# A nanobody interface with DNA polymerase III subunit beta

Target, DNA polymerase III subunit beta from the TACK group (possibly one domain of it): MSENSSVLDKLQVPIEVKKALRAFLTRVGEVLGRDVEIYLFGSFARGDWLKDSDLDLIVVSTKFRGLDLGKRYALVRNLLSFRVSVEMLLYTPEEFEEARKRSIVLKDAEEYWVKLR

Starting nanobody: QVQLVESGGGLVQAGGSLRLSCAASGFTVSRYNMAWFRRAPGKEREFVAAIRRSAGLTYYTDSVKGRFTISRDHAKNTVSLQMNSLRPEDTAVYYCARAKGLDFTDSESSFEYWGQGTRVTVSA

Predicted starting complex, target first:
């Protein structure tokens, strides 16, 4: 929590986005456990965001095992304010490690992403 | 019915520019990850560029970075590829494609709908 707060406080993003991320980071551990990993990527991580930019997150959790994408979204989407437009990539740890090897999105994002948890 | 129709190909001198357009019907381009691939004579189709549905994140194969720009226009329901500083090795048929999901690789297998292609020839 404390190290996540420090990283989050340093982000130069709109206040609404920062508030949504803080609330999400507080709640996500209760739903997905302490071992959940959260990465911010996209324009908010790069610093080149526009007014209408989506919040781009990667969520890595063992709790996603055996769940299809819809069920994974159902676990976590409501933890973010519906006022914030968001896109979430939702992986098990195993899927995440495979995606880091093959995904264009992750290989690019890894160069600049901000680990929030 | 999903359709993708490319246009804007042609013959251009090395160093020149072309702008390709991909008109989509049957779906809204901004709701999907979209890409351009190309097939050079005698070669397999290769990834060129992609634009993520979320807020304009773009991706490029190394050989085109800094020269090509992918963009989309919601009102026209199109995806475009601006190609600058063209080289003879950019000669290919260029294809517009729609990704299967929110994540994708540089493999054709990440994509499920394809256009017919538009030919680009870059002369020395």
């Amino acid at each position: 929590m404390s190290e996540n707060s420090s990283v989050l406080d340093k982000l130069q993003v709109p206040i609404e986005v920062k508030k949504a991320l803080r609330a999400f980071l507080t709640r996500v551990g209760e739903v997905l456990g302490r071992d959940v990993e959260i990465y911010l990527f996209g324009s908010f991580a790069r610093g080149d965001w526009l007014k209408d930019s989506d919040l781009d997150l990667i969520v890595v959790s063992t709790k996603f095992r055996g769940l299809d994408l819809g069920k994974r979204y159902a676990l976590v989407r409501n933890l973010l304010s519906f006022r914030v437009s968001v896109e979430m990539l939702l992986y098990t740890p195993e899927e995440f490690e495979e995606a880091r090897k093959r995904s264009i999105v992750l290989k690019d994002a890894e160069e600049y992403w901000v680990k929030l948890r | 019915q999903v359709q993708l129709v490319e246009s804007g190909g042609g013959l251009v001198q090395a160093g020149g520019s072309l702008r390709l357009s991909c008109a989509a019907s049957g779906f809204t381009v901004s709701r999907y990850n979209m890409a351009w691939f190309r097939r050079a004579p005698g070669k397999e189709r290769e990834f060129v560029a992609a634009i993520r549905r979320s807020a304009g994140l773009t991706y490029y194969t190394d050989s085109v970075k800094g020269r090509f720009t992918i963009s989309r226009d919601h009102a026209k329901n199109t995806v475009s590829l601006q190609m600058n500083s063209l080289r003879p090795e950019d000669t290919a048929v260029y294809y517009c494609a729609r990704a299967k999901g929110l994540d994708f690789t540089d493999s054709e297998s990440s994509f499920e709908y394809w256009g017919q292609g538009t030919r680009v020839t870059v002369s020395a």

The site included target strand residues D56, E87, L89 and Y91, loop residues F41 and S103, and helical residues such as R102, I104 and V105. The nanobody met it through CDR2, CDR3 and framework residue F47. Numbering is sequential along each chain and follows no antibody scheme.

Every structure and binding judgment here came from computation rather than experiment. Each design carried one substitution and was ranked against the reference, the best design up to that point.

## CDR3 beside target R102

The first design was T105→S. Binder T105 had rested against target R102. Set against the starting reference, the variant was predicted to outperform it, and it became the reference.

The serine only grazed target R102, S103 and I104, so added contact did not explain the gain. Serine keeps threonine's hydroxyl but lacks its methyl group, and the smaller side chain may have let the loop settle more comfortably.

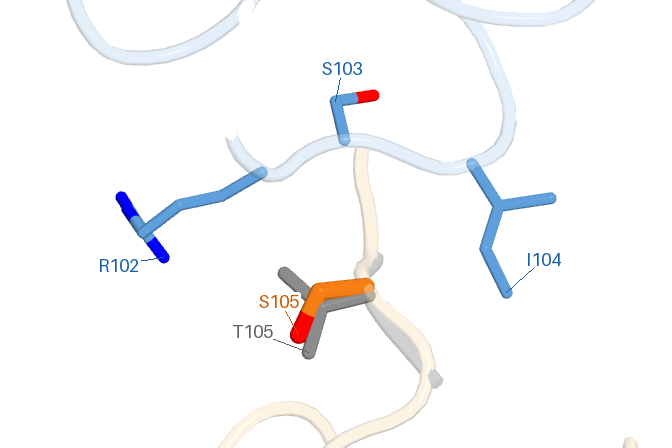
T105→S, with the old side chain in gray, the new one in orange and target R102, S103 and I104 in blue. Each close-up shows one of several predicted models, with close polar atoms joined by dashes; a bond that most other predictions lack is treated as absent in the text.

S105→I replaced that serine, with its light contacts to target R102, S103 and I104, by a branched hydrocarbon. This variant was modelled as a far worse binder than the reference, and serine stayed.

No reliable bound arrangement emerged. Isoleucine branches near the backbone, as threonine does, but is larger and has no hydroxyl, so crowding or lost polarity could have been responsible.

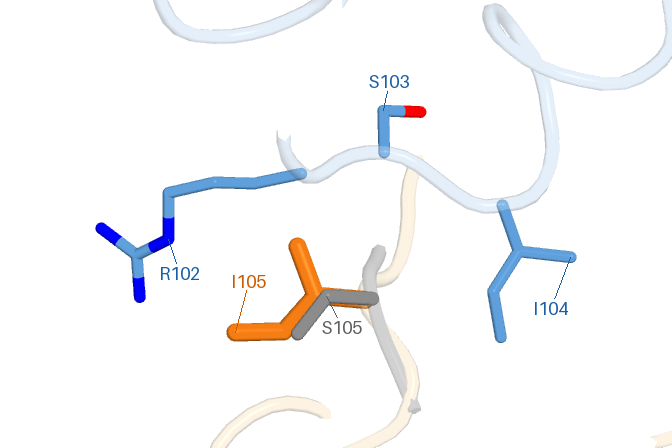
S105→I beside target R102, S103 and I104.

## Around target D56 and I104

R52→A shortened a CDR2 arginine that had formed a salt bridge with target D56 and lain against target F41 and V105. The prediction flagged it as probably far looser than the reference, and it was dropped.

The variant could not be placed on the target with confidence. Arginine offers a charged tip on a long, partly nonpolar stem, which suits an acid surrounded by hydrophobic residues. Alanine presumably served neither role.

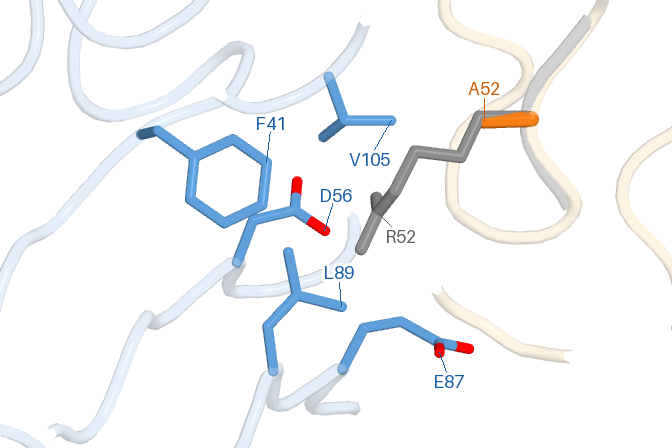
R52→A laid onto the earlier design's pose, with target F41, D56, E87, L89 and V105.

D106→A removed a negative charge from CDR3, where the aspartate had touched target I104. The thing to know about this substitution is that it left the predicted interaction about the same, so the reference kept D106.

Alanine still touched target I104. The contact apparently did not need the carboxylate, which made sense against a hydrocarbon side chain.

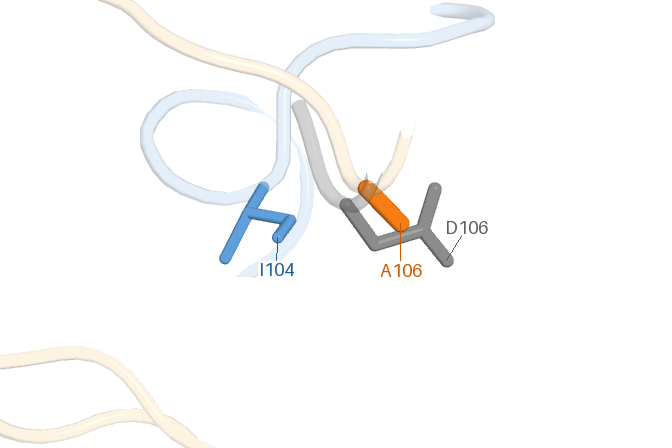
D106→A next to target I104.

F104→V altered a binder residue that had packed against target I104 and V105 and shared a backbone-to-backbone hydrogen bond with that isoleucine. In computed standing, it underperformed the reference by a wide margin and was set aside.

No dependable pose remained to inspect. Valine is hydrophobic too, so hydrophobicity alone seemed insufficient. The ring's reach and broad face may have held the backbone where its hydrogen bond could form.

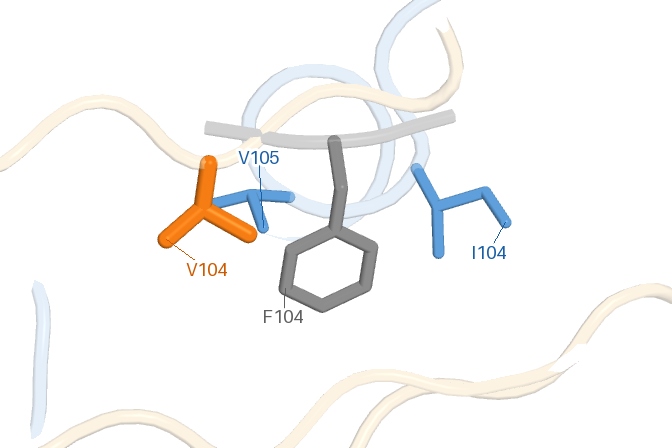
F104→V with target I104 and V105.

## CDR2 and the acidic patch

S54→P exchanged a binder serine that had hydrogen-bonded to target D56. Toward this target, the variant was predicted to be a worse binder than the reference, and it was not kept.

Proline leaned on target D54 instead, and binder S105 gained packing against target R102. Those contacts probably failed to repay the lost hydrogen bond, although proline's rigid backbone might also have strained the loop.

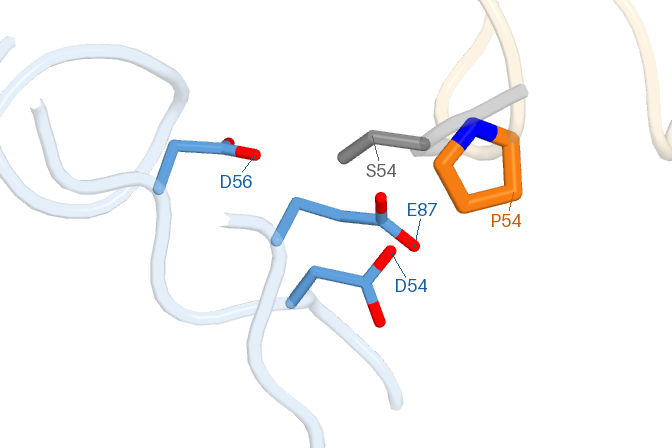
S54→P near target D54, D56 and E87.

R53→N put a short, neutral amide in place of the binder arginine that had made a salt bridge with target E87. It was flagged as probably looser than the reference in the modelling, and arginine remained.

Asparagine made only glancing contact with target E87. It likely lacked both the length and the positive charge needed to engage that glutamate.

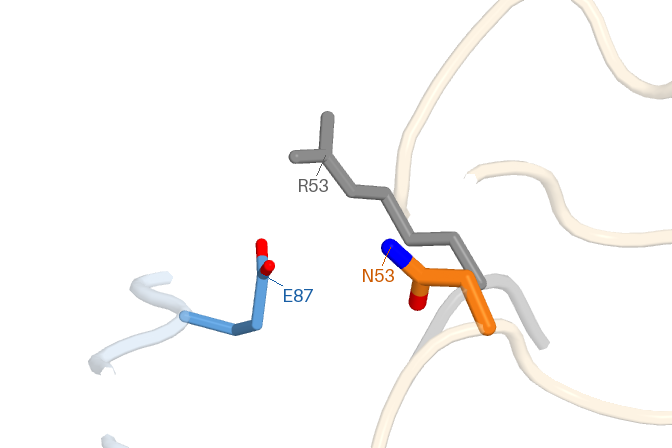
R53→N opposite target E87.

## CDR3 around target S103

S105→W introduced a large aromatic ring where the binder's serine had brushed target R102, S103 and I104. The point to note is that it greatly weakened the predicted interaction, so the reference was unchanged.

The complex had no trustworthy pose. With serine ranked above threonine, and both isoleucine and tryptophan far below serine, the simplest reading was that this position suited a small polar residue.

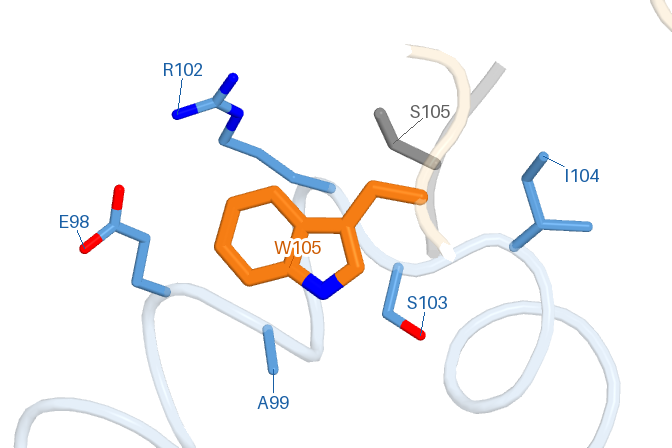
S105→W among target E98, A99, R102, S103 and I104.

D103→W replaced the binder aspartate that had hydrogen-bonded to target Y91 and S103. Its predicted standing was far below the reference, and it was discarded.

Again the binding geometry was left uncertain. A carboxylate can accept hydrogen bonds from tyrosine and serine hydroxyls. Tryptophan could not take over that job, and its bulk probably added a penalty.

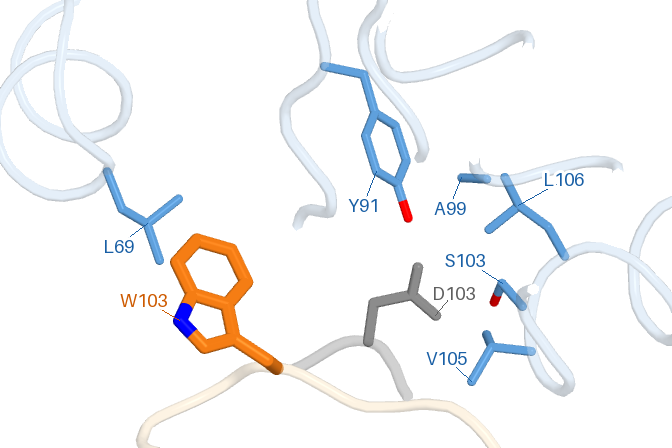
D103→W laid onto the earlier design's pose, with target L69, Y91, A99, S103, V105 and L106.

## CDR2 from the rim to target E87

L57→T changed a CDR2 leucine that had only skimmed target G42, R46 and Y112. Against the target, this variant was computed to be a better binder than the reference, and it took over that role.

Threonine retained just a light touch on target R46, while binder S105 now packed against target R102. A smaller polar residue may have suited this edge better than a poorly buried leucine, but the contacts gave no clear explanation.

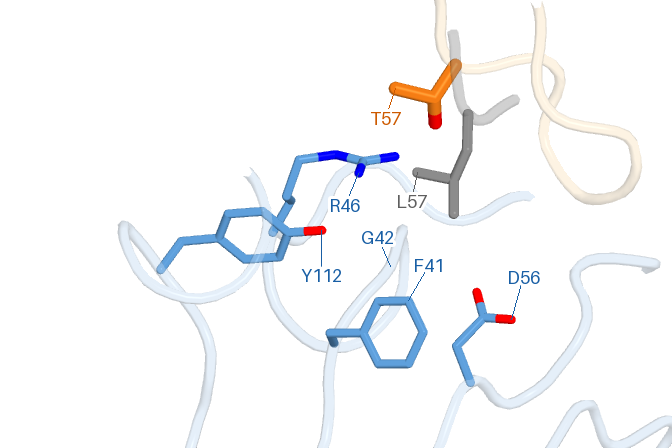
L57→T with target F41, G42, R46, D56 and Y112.

R53→N was then tried on the reference carrying T57, where the arginine still formed its salt bridge with target E87. The calculation marked it as probably looser than the reference, and it was not carried forward.

Asparagine scarcely reached target E87, and binder S54 lost its packing against target D54. The same result in two backgrounds strengthened the inference that the charge pair mattered.

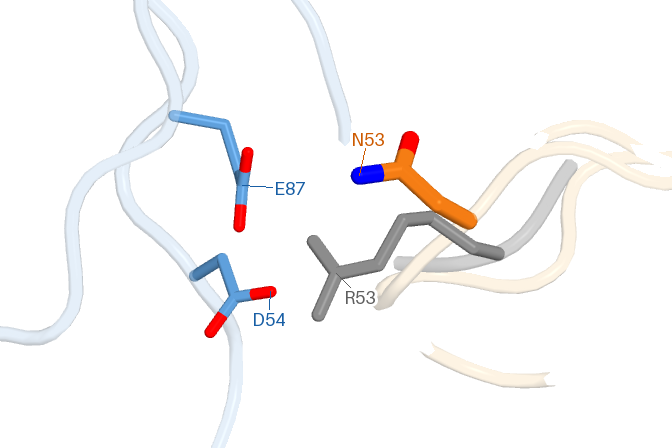
R53→N with target D54 and E87.

## CDR3 between the helical segment and the strands

F104→Q placed a polar amide at the binder phenylalanine. That residue had covered target I104 and V105, with backbone hydrogen bonds to target S103 and I104. What mattered about this substitution was that it sharply weakened the modelled interaction, so phenylalanine stayed.

No convincing docked structure resulted. Glutamine had more reach than valine but a polar end, and the two results together suggested a need for both size and hydrophobic surface.

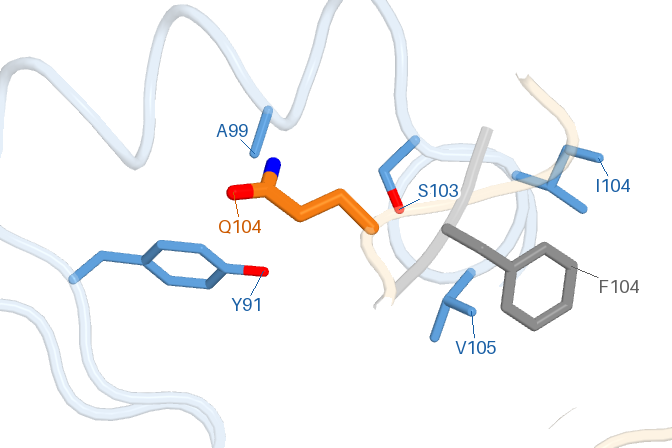
F104→Q laid onto the earlier design's pose, with target Y91, A99, S103, I104 and V105.

D103→G removed the binder side chain that had hydrogen-bonded to target Y91 and S103. Compared with the reference, it was predicted to underperform, and aspartate was retained.

The pose shifted, leaving glycine in faint contact with target Y73, E87, M88 and L89. Binder N33 and R53 gained hydrogen bonds to target E87 and S85, respectively, and binder R52 gained a salt bridge with target D54. However, binder R52 and S54 lost their respective packing on target F41 and D54, and binder F104 lost its backbone bond to target I104. The aspartate therefore seemed to hold the nanobody in register, a role the new polar contacts did not make up for.

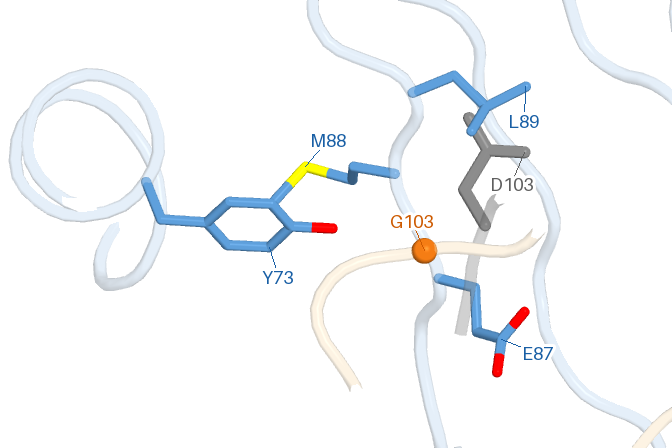
D103→G with the old binder laid onto the new pose, showing target Y73, E87, M88 and L89.

L102→P changed a CDR3 leucine that had lain against target E87 and L89. For this target, the variant was expected to be a better binder than the reference, and it was adopted.

Proline packed against target L69 and L89. Binder S54 gained a hydrogen bond to target E87 and lost its packing on target D54, while binder R52 gave up a salt bridge it had made with target E87 in the preceding reference. The nonpolar ring probably suited the target leucines and may have stiffened CDR3, though the rearranged CDR2 contacts could also have contributed.

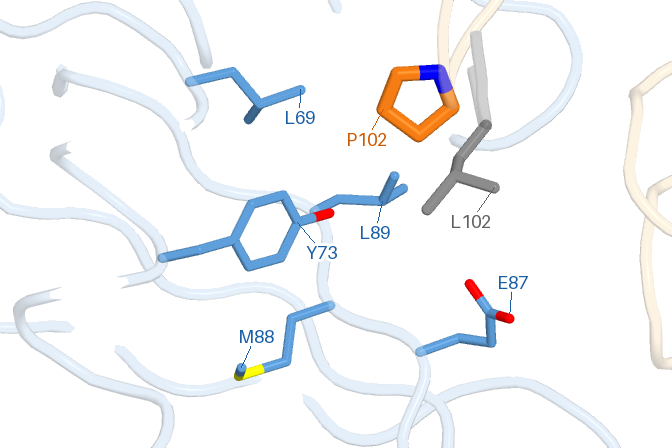
L102→P among target L69, Y73, E87, M88 and L89.

## CDR2 beside target F41

R52→G removed the binder arginine that still paired with target D56 and packed against target F41 and V105. It was flagged by the prediction as probably much looser than the reference, and it was rejected.

Glycine held no consistent contact with the target. Binder R53 gained packing on target E87, but binder S54 lost its hydrogen bond there, and binder Y59 and P102 lost their packing on target V105 and L69, respectively. Together with the alanine result, this suggested that the arginine supported contacts across both loops.

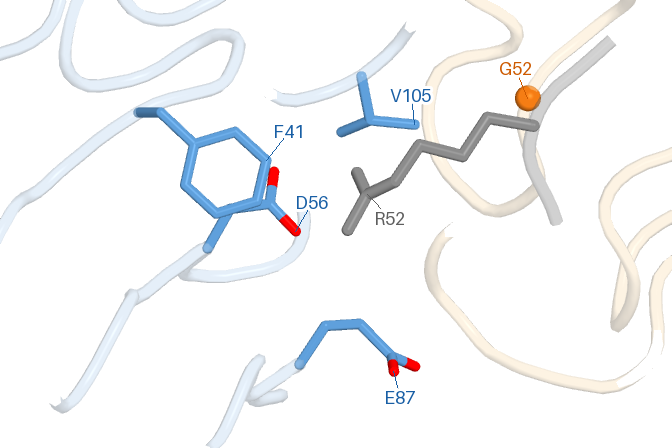
R52→G with target F41, D56, E87 and V105.

## The whole interface

The best design overall combined T105→S + L57→T + L102→P. It was predicted to bind far better than the start, and its interface was modelled with confidence.

Final nanobody: QVQLVESGGGLVQAGGSLRLSCAASGFTVSRYNMAWFRRAPGKEREFVAAIRRSAGTTYYTDSVKGRFTISRDHAKNTVSLQMNSLRPEDTAVYYCARAKGPDFSDSESSFEYWGQGTRVTVSA

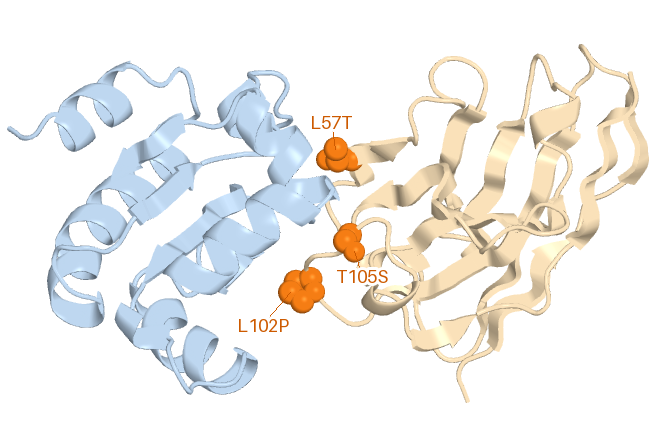
The final complex, with the target in pale blue, the binder in pale orange and the side chains that differ from the start as orange spheres.

The predictions favored an interface carried by binder R52, D103 and F104. These supplied a long cation for target D56 and its hydrophobic neighbors, a compact hydrogen-bond acceptor for target Y91 and S103, and a large nonpolar ring for target I104 and V105. Binder R53 and S54 added a positive charge and a hydroxyl at the acidic patch. Binder F47 and Y59 also packed against target I104, but were never varied.

Around that core, the predictions favored proline at binder position 102, serine at 105 and threonine at 57, while 106 accepted aspartate or alanine. They disfavored bulky hydrophobic residues at 105, proline at 54, short neutral replacements for either arginine, and loss of the acid at 103 or the ring at 104.